# Substitutions in a minibinder against a clostridial antitoxin

The target is a ribbon-helix-helix domain protein from Clostridia, the antitoxin component of a toxin-antitoxin system.

Target sequence: MRKKRRRKARGKAMKCSISTYYKILDAELYNYDDGYMQLNVDIDTKNIDLEEYVSMQKKSIADMCNVPEENVIPISRLEYETYTDE

Starting minibinder, 64 residues: MARKLATYKAVSSKGEKIIFFLYQNEDGTFFGERIDENGPPRPFPFPYSPDEIKMLKALFAKPQ

Co-folded model of the target and the binder:
């Protein structure tokens, strides 16, 4: 399934916005307490594997926060809003 | 001009807020900023690996 489908058939000028949410454990950024992060991305394509996207962003956020990848836990919007609306 | 690709909103359990922005220059290179709640924007060097850079370029390729 590596074949490029139709690079010209996509909707013109269409942008796609993706929001994902993460709980982060033991990062210095949060003074080693639990922290929460919302990642908003505007992408130029609608052909995205959400599972691969989240997996890559989890690794990127772990590198950004200097924690092991398992310390970055994808969470729901509801959980994020529960812990950050204070 | 550089374009903004991503916004990272970080909130601690104590409600401390930090925002990171990821930008891409016209030549395709990336740079970042960090904005603490009461401070000016500061450079933030995102520590991306080559694989992560490759994926970022694929996500943010121009439509043409």
């Amino acid at each position: 399934m590596r074949k490029k489908r139709r690079r010209k058939a996509r909707g013109k000028a269409m942008k796609c916005s993706i929001s994902t949410y993460y709980k982060i454990l033991d990062a210095e950024l949060y003074n080693y307490d639990d922290g929460y992060m919302q990642l908003n991305v505007d992408i130029d394509t609608k052909n995205i594997d959400l599972e691969e996207y989240v997996s890559m962003q989890k690794k990127s956020i772990a590198d950004m926060c200097n924690v092991p990848e398992e310390n970055v836990i994808p969470i729901s919007r509801l959980e994020y809003e529960t812990y950050t609306d204070e | 001009m550089a374009r903004k690709l991503a916004t990272y909103k970080a909130v601690s359990s104590k409600g401390e807020k930090i925002i990171f922005f990821l930008y891409q220059n016209e030549d395709g290179t990336f740079f970042g900023e960090r904005i603490d709640e009461n401070g000016p924007p500061r450079p933030f060097p995102f520590p991306y690996s080559p694989d992560e850079i490759k994926m970022l370029k694929a996500l943010f390729a121009k439509p043409q």

All structures and effects on binding described here are computed predictions, not measurements.

## The first strand and the loop beside target Met64

The first step makes the substitution Ser12Thr in the binder's first strand, where the serine rests against target Tyr30. Predicted binding is essentially unchanged, and the starting design is retained. Threonine meets the same tyrosine, so its extra methyl group appears to find nothing further to do.

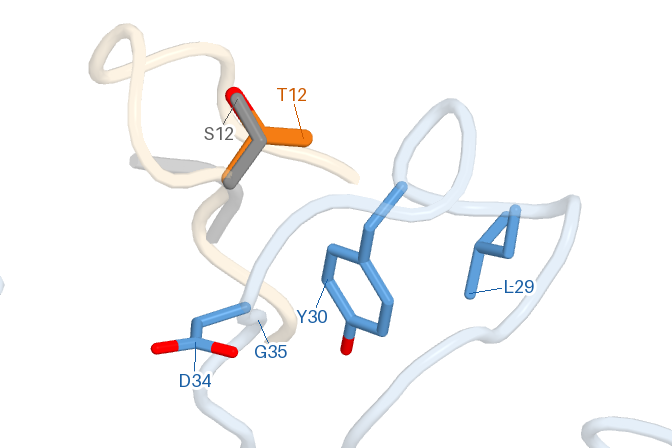
Ser12Thr beside target Leu29, Tyr30, Asp34 and Gly35, with the old side chain in gray, the new one in orange and the target's residues in blue. Here and below, any dashes link polar atoms that lie close in one sampled model; the text counts only contacts that most of the models share.

Phe44Leu alters a binder loop residue whose ring lies against target Met64. The substitution is predicted to weaken binding and is dropped. Leucine keeps no stable contact with the target. Although still hydrophobic, it probably lacks the reach and the flat face with which phenylalanine covers the methionine.

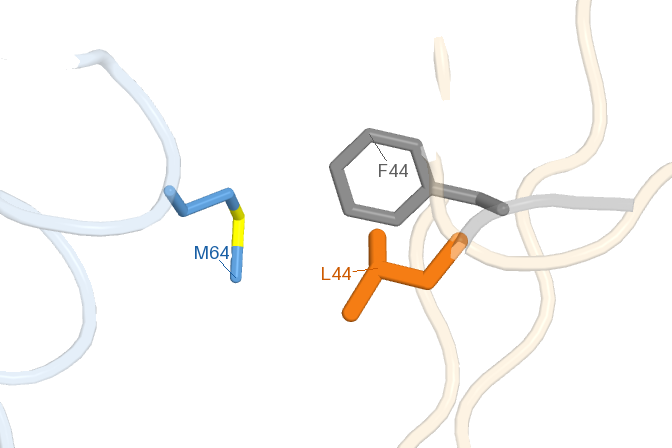
Phe44Leu in the binder's loop, shown with target Met64.

Back in the first strand, Tyr8Met replaces a tyrosine that sits against target Met37, Leu39 and Met64. This is predicted to weaken binding greatly, and the tyrosine stays. The variant cannot be placed on the target with confidence, so its contacts are unknown. A thin, flexible methionine may be unable to span a hydrophobic patch that the rigid ring covers.

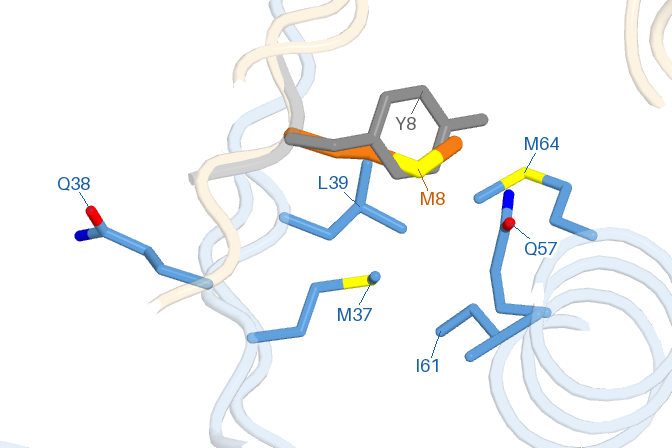
Tyr8Met with nearby target residues, including Met37, Leu39, Ile61 and Met64.

Tyr8Glu puts an acid in place of the same ring, facing the same target methionines and leucine. Predicted binding falls far below that of the starting design, and the substitution is discarded. Again no reliable bound arrangement emerges. Burying a charge is generally costly, but since uncharged methionine also fares badly, loss of the aromatic ring is the likelier common cause.

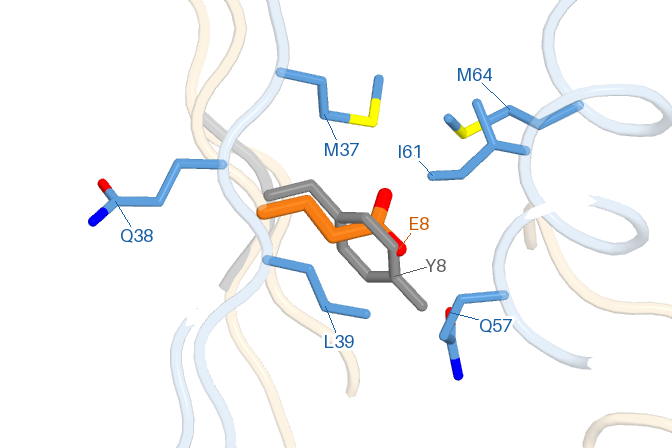
Tyr8Glu facing the target surface around Met37, Leu39, Ile61 and Met64.

Two positions along the strand, Ala10Ser adds a hydroxyl to a small side chain that touches target Tyr30. The change is predicted to strengthen binding, and this variant becomes the best design so far. Ser10 donates or accepts a hydrogen bond at target Tyr30 and fits against both that residue and Met37. Elsewhere, binder Lys14, Ile18 and Phe20 gain contacts with target Asp33, Tyr30 and Met37, respectively, while binder Lys9 loses its packing against target Gln38. Serine probably suits the site because it offers the tyrosine a polar partner with little added bulk.

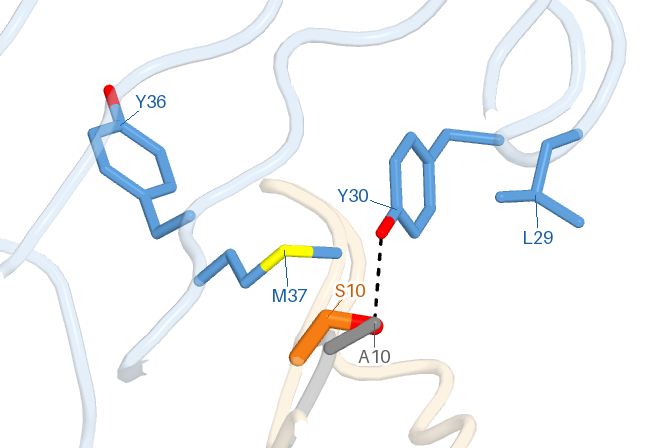
Ala10Ser among target Leu29, Tyr30, Tyr36 and Met37.

## The helix, the strand pairing and the C-terminus

With Ser10 in place, Met55Tyr changes a residue of the binder's helix that contacts target Met56. Binding is predicted to strengthen, and Tyr55 is carried forward. The ring keeps the contact with Met56 and extends to Glu52 and Tyr53 on the same target helix. Binder Tyr48 also picks up a contact with target Ser60, and binder Pro63 one with target Asp44. The gain plausibly comes from a broad side chain covering more of the helical surface.

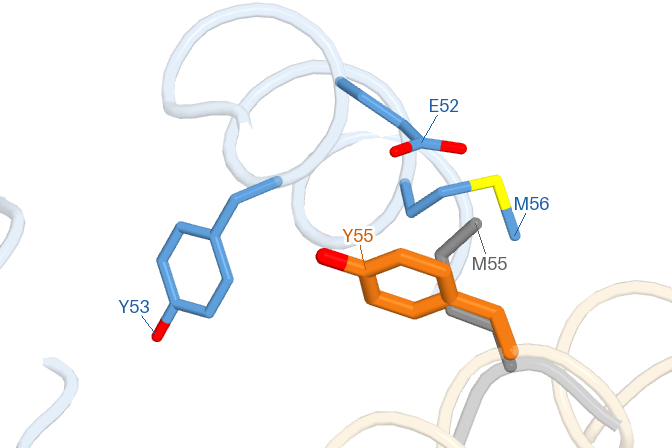
Met55Tyr opposite target Glu52, Tyr53 and Met56.

The next step is Lys9Arg, at a first-strand residue that pairs through its backbone with target Gln38 and forms a salt bridge with target Glu86. It makes no appreciable difference to predicted binding, so lysine remains. Arginine preserves the backbone pairing and shows a backbone hydrogen bond to target Tyr80, but lacks the salt bridge. This position seems to contribute mainly through its main chain.

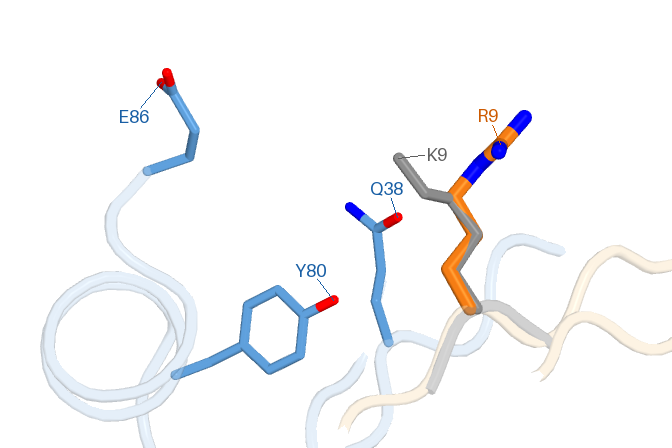
Lys9Arg with target Gln38, Tyr80 and Glu86.

Glu52Val removes a charge from the binder's helix, where the glutamate lies along target Met56, Lys59 and Ser60, close to the similarly charged Asp63. Predicted binding holds level, and the substitution is not adopted. Valine still nestles against target Lys59 and Ser60. Binder Ser49 gains hydrogen bonds to target Asp63, while binder Val11 loses contact with target Thr84. The result suggests that packing at position 52 can be supplied without a negative charge.

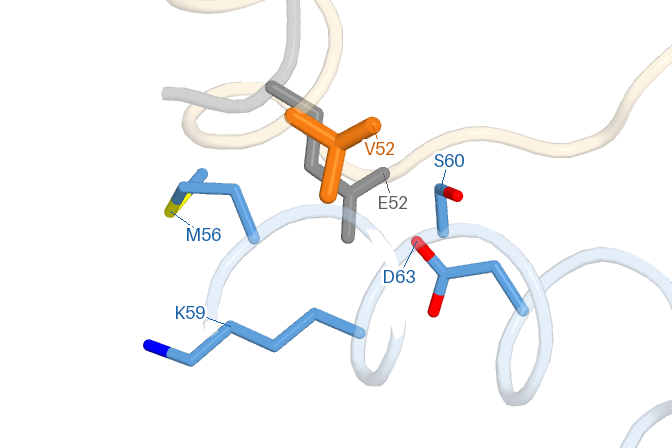
Binder Glu52Val beside target Met56, Lys59, Ser60 and Asp63.

At the binder's C-terminus, Gln64Trp replaces a residue that has no lasting contact with the target. The substitution is predicted to weaken binding and is set aside. Tryptophan finds no steady partner either. Binder Glu52 gains a hydrogen bond to the backbone of target Ser60, but binder Lys9 loses its salt bridge to target Glu86, and binder Pro63 leaves target Asp44. These indirect shifts do not clearly explain the outcome.

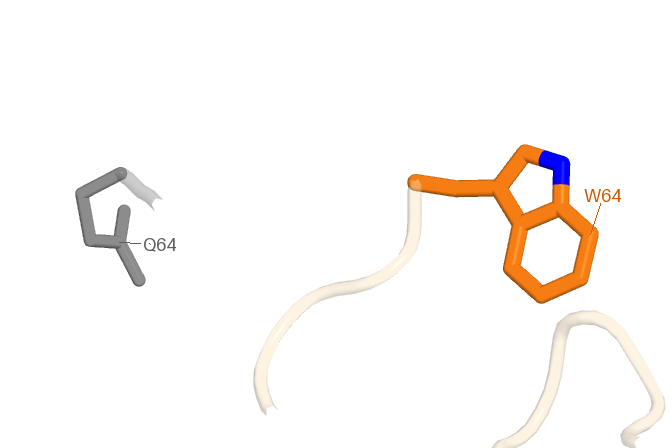
Gln64Trp, with the old binder laid onto the new pose and no target residue near enough to be drawn.

Glu52Arg reverses the charge of the binder glutamate that touches target Met56, Lys59 and Ser60 and sits near Asp63. Weaker binding is predicted, so glutamate is kept. Arginine forms a salt bridge with target Asp63 and lies against it and Ser60, but no longer against Met56 or Lys59. Binder Tyr48 and Pro63 also lose their contacts with target Ser60 and Asp44. The new charge pair apparently does not make up for the lost packing.

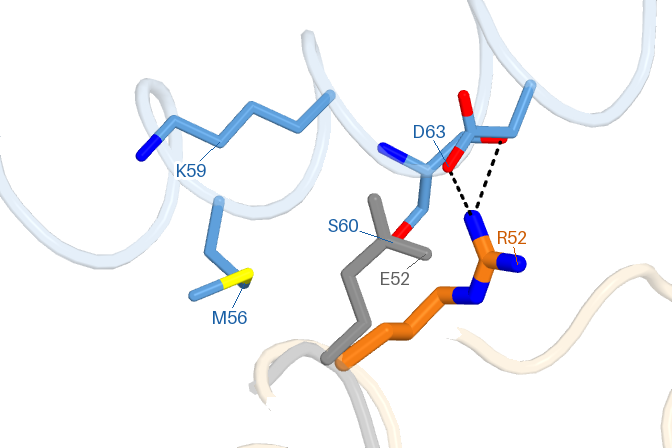
Binder Glu52Arg shown with target Met56, Lys59, Ser60 and Asp63.

## The second strand and the surface around target Ser60

In the binder's second strand, Glu16Ile replaces a glutamate that hydrogen-bonds to target Asn31. The effect on predicted binding is negligible, and the best design so far stands. Isoleucine leans on target Tyr30 and Asn31. Elsewhere, binder Arg3 gains a salt bridge with target Asp44, and binder Pro63 reaches target Ala13. Exchanging a hydrogen bond for nonpolar contact looks like a roughly even trade here.

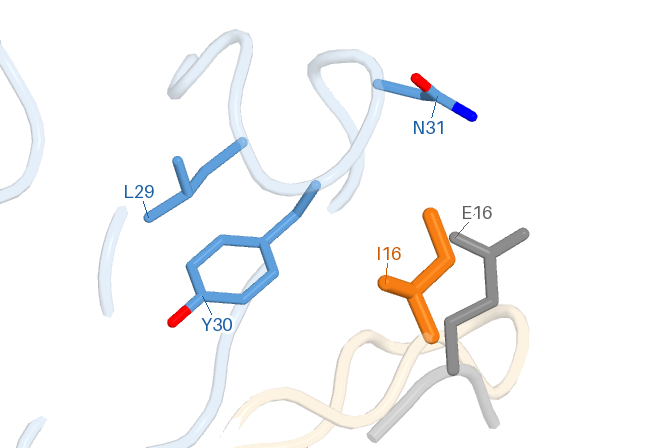
Glu16Ile next to target Leu29, Tyr30 and Asn31.

Leu56Tyr enlarges a binder helix residue that only grazes target Gln57. Binding is predicted to stay about the same, and leucine is retained. The tyrosine both packs against and hydrogen-bonds to target Gln57 and Ser60, and binder Pro63 again meets target Ala13. The added contacts may bring no net benefit because these polar groups must give up bonds to water in order to pair.

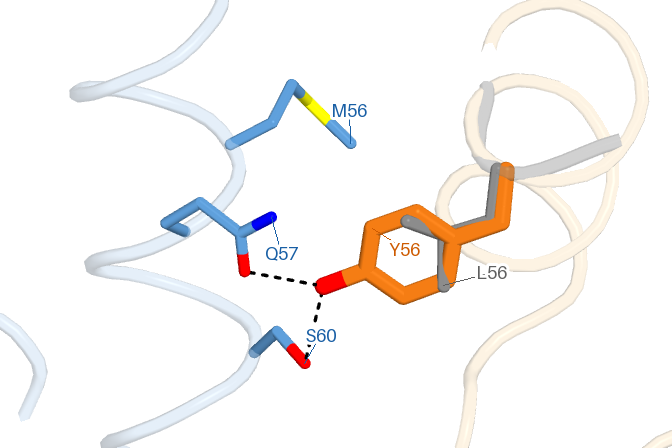
Leu56Tyr facing target Met56, Gln57 and Ser60.

Glu52Asp keeps the charge but shortens the binder side chain that runs along target Met56, Lys59 and Ser60. This step is predicted to weaken binding and is not carried forward. Aspartate makes a salt bridge with target Lys59, yet loses the glutamate's packing and remains near the negative Asp63. Binder Tyr48 also comes away from target Ser60. As with arginine, a salt bridge seems a poor replacement for a close fit against the target helix.

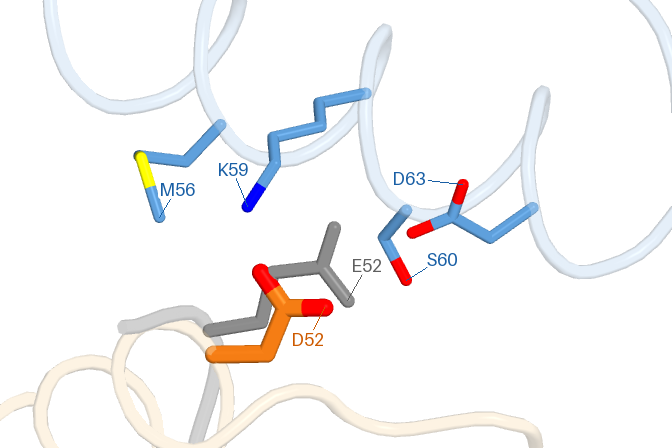
Binder Glu52Asp near target Met56, Lys59, Ser60 and Asp63.

In the loop before the binder's helix, Pro47Arg replaces a proline that rests on target Asp63 and Met64. Predicted binding barely moves, and proline stays. Arginine only brushes Asp63, without forming a salt bridge, and binder Lys9 loses its charge pairing with target Glu86. The proline's contacts therefore appear to matter less than the contact made by nearby binder Phe44.

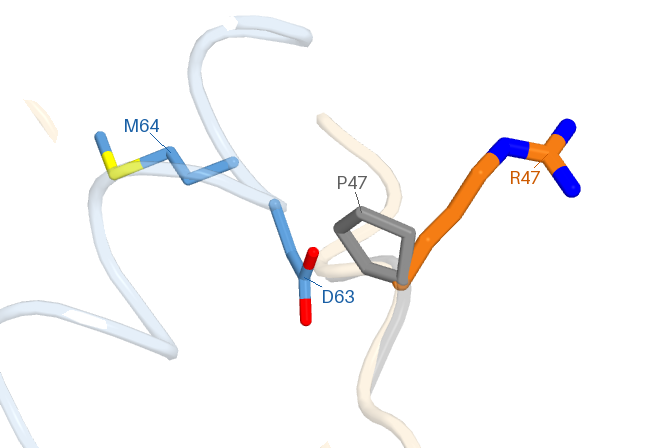
Pro47Arg alongside target Asp63 and Met64.

Tyr48Phe removes the hydroxyl from the next residue in that loop, which touches target Ser60. It is predicted to strengthen binding, so Phe48 joins Ser10 and Tyr55 in the best design so far. Phenylalanine touches the same serine, and the contacts alone do not account for the gain. One possibility is that the hydroxyl was partly shielded from water without a good partner on the target.

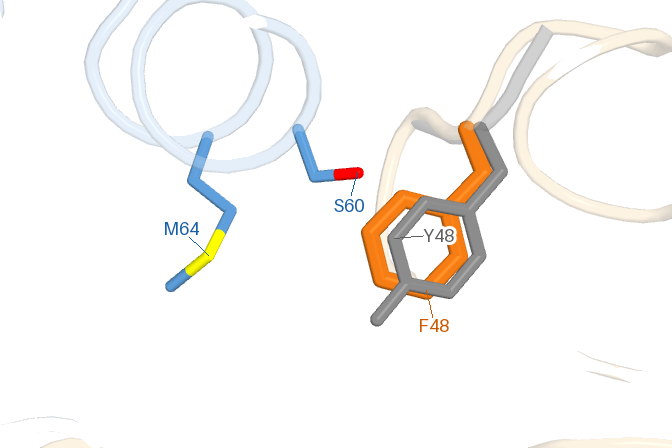
Tyr48Phe with target Ser60 and Met64.

On this new background, binder Glu52 lies against target Lys59 and Ser60, still near Asp63, and Glu52Asn exchanges it for a shorter, neutral amide. A large weakening of binding is predicted, and the substitution is rejected. Asparagine avoids the repulsion from Asp63 but touches only Ser60. Like arginine and aspartate, it lacks the packing against target Lys59 that glutamate and valine share. That contact is thus the likely requirement, although it does not explain why this drop is so steep.

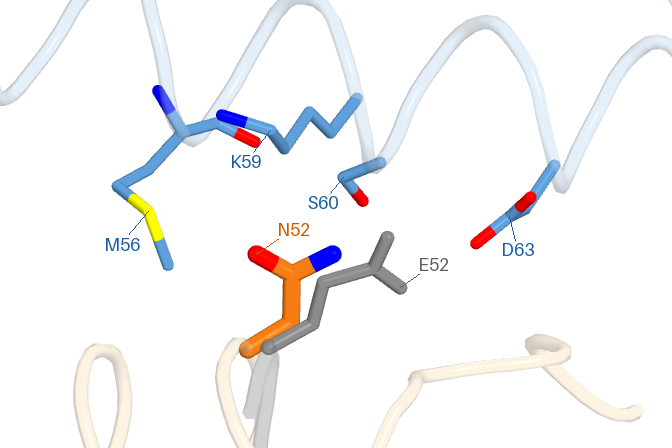
Binder Glu52Asn opposite target Met56, Lys59, Ser60 and Asp63.

## The end of the helix and the backbone pairing

Leu59Glu introduces a charge late in the binder's helix, where leucine fits against target Ile43 and Tyr53 and makes a backbone hydrogen bond to target Lys46. The change is predicted to weaken binding sharply, so leucine is kept. Glutamate loses these contacts and only skims target Asp44. Binder Tyr55 also parts from target Glu52, and binder Pro63 from target Asp44. A carboxylate probably cannot settle into this hydrophobic site, and its neighbors loosen as a result.

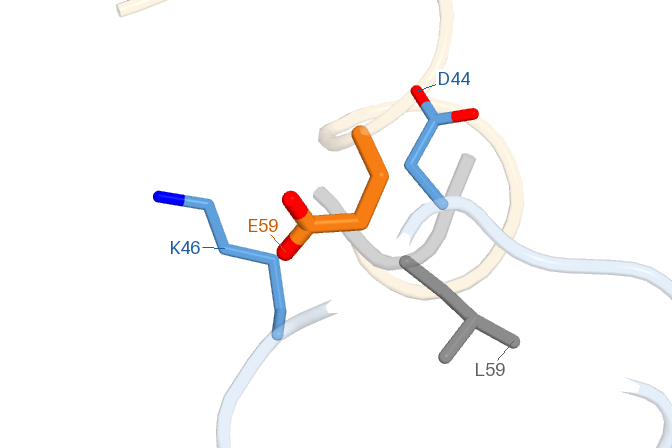
Leu59Glu near target Asp44 and Lys46, with the old binder laid onto the new pose.

Ser13Lys falls in the loop after the binder's first strand, where the serine's backbone hydrogen-bonds to that of target Asp34. No real change in binding is predicted, and serine remains. Lysine keeps the backbone bond but forms no salt bridge with the nearby target aspartates. Binder Lys9 loses its bridge to target Glu86, and binder Lys14 its packing against target Asp33. The tolerance probably reflects a contact that does not depend on the side chain.

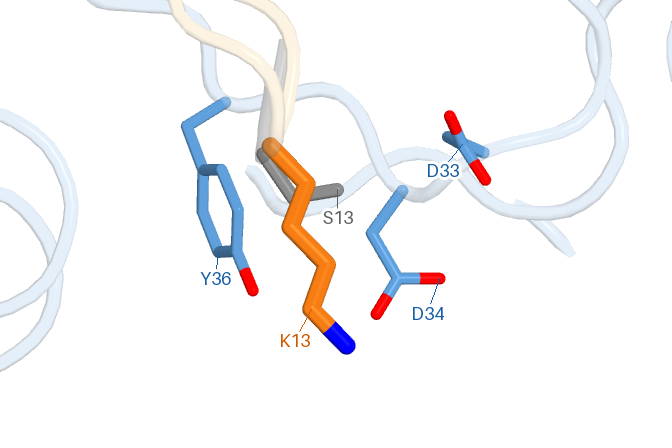
Ser13Lys beside target Asp33, Asp34 and Tyr36.

Lys9Arg is then repeated, now in the design containing Phe48. Here the lysine bonds through its backbone to target Gln38 and Tyr80 and pairs its charge with target Glu86. Predicted binding is again about the same, and the substitution is not taken up. Arginine retains both hydrogen bonds and gives up the salt bridge, supporting the inference that the main chain matters most at this position.

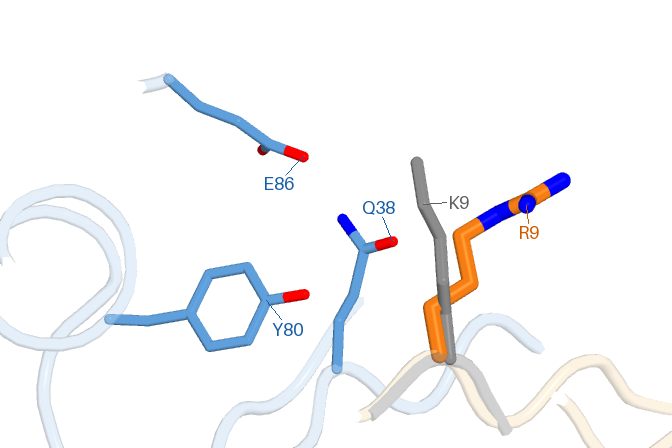
Lys9Arg in the Phe48 design, shown with target Gln38, Tyr80 and Glu86.

## The interface as a whole

The best design overall is Ala10Ser/Tyr48Phe/Met55Tyr. It is predicted to bind far more strongly than the starting design, and its interface is modelled with confidence.

Final sequence: MARKLATYKSVSSKGEKIIFFLYQNEDGTFFGERIDENGPPRPFPFPFSPDEIKYLKALFAKPQ

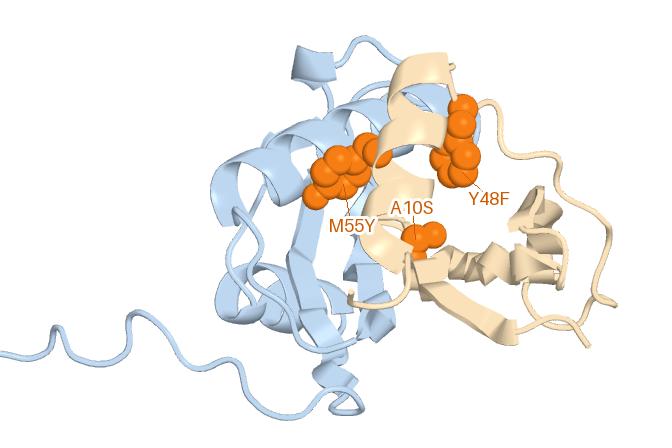
The whole final complex, with the target in pale blue, the binder in pale orange and the side chains changed by Ala10Ser/Tyr48Phe/Met55Tyr as orange spheres.

The predictions favor a binder that pairs with the target's strand, using the backbones of Leu5, Thr7, Lys9, Val11 and Ser13 to meet target Asp42, Asn40, Gln38, Tyr36 and Asp34. Alongside this pairing, they favor an aromatic tyrosine at binder position 8, over target Met37, Leu39 and Met64, and a small hydrogen-bonding serine at position 10, against target Tyr30. In the binder's loop, phenylalanine is preferred at position 44, on target Met64, and at position 48, by target Ser60.

On the binder's helix, the favored residues are a broad tyrosine at position 55, spanning target Glu52, Tyr53 and Met56, and a hydrophobic leucine at position 59, against target Ile43 and Tyr53. Binder position 52 does best with a side chain that packs against both target Lys59 and Ser60, as glutamate and valine do. Binder positions 9, 12, 13, 16, 47 and 56 tolerate the substitutions tried, without predicted gain.

The predictions argue against acids at binder positions 8 and 59, removal of the rings at 8 and 44, arginine, aspartate or asparagine at 52, and tryptophan at the C-terminus. They also discourage giving up close packing against the target helix in exchange for a salt bridge.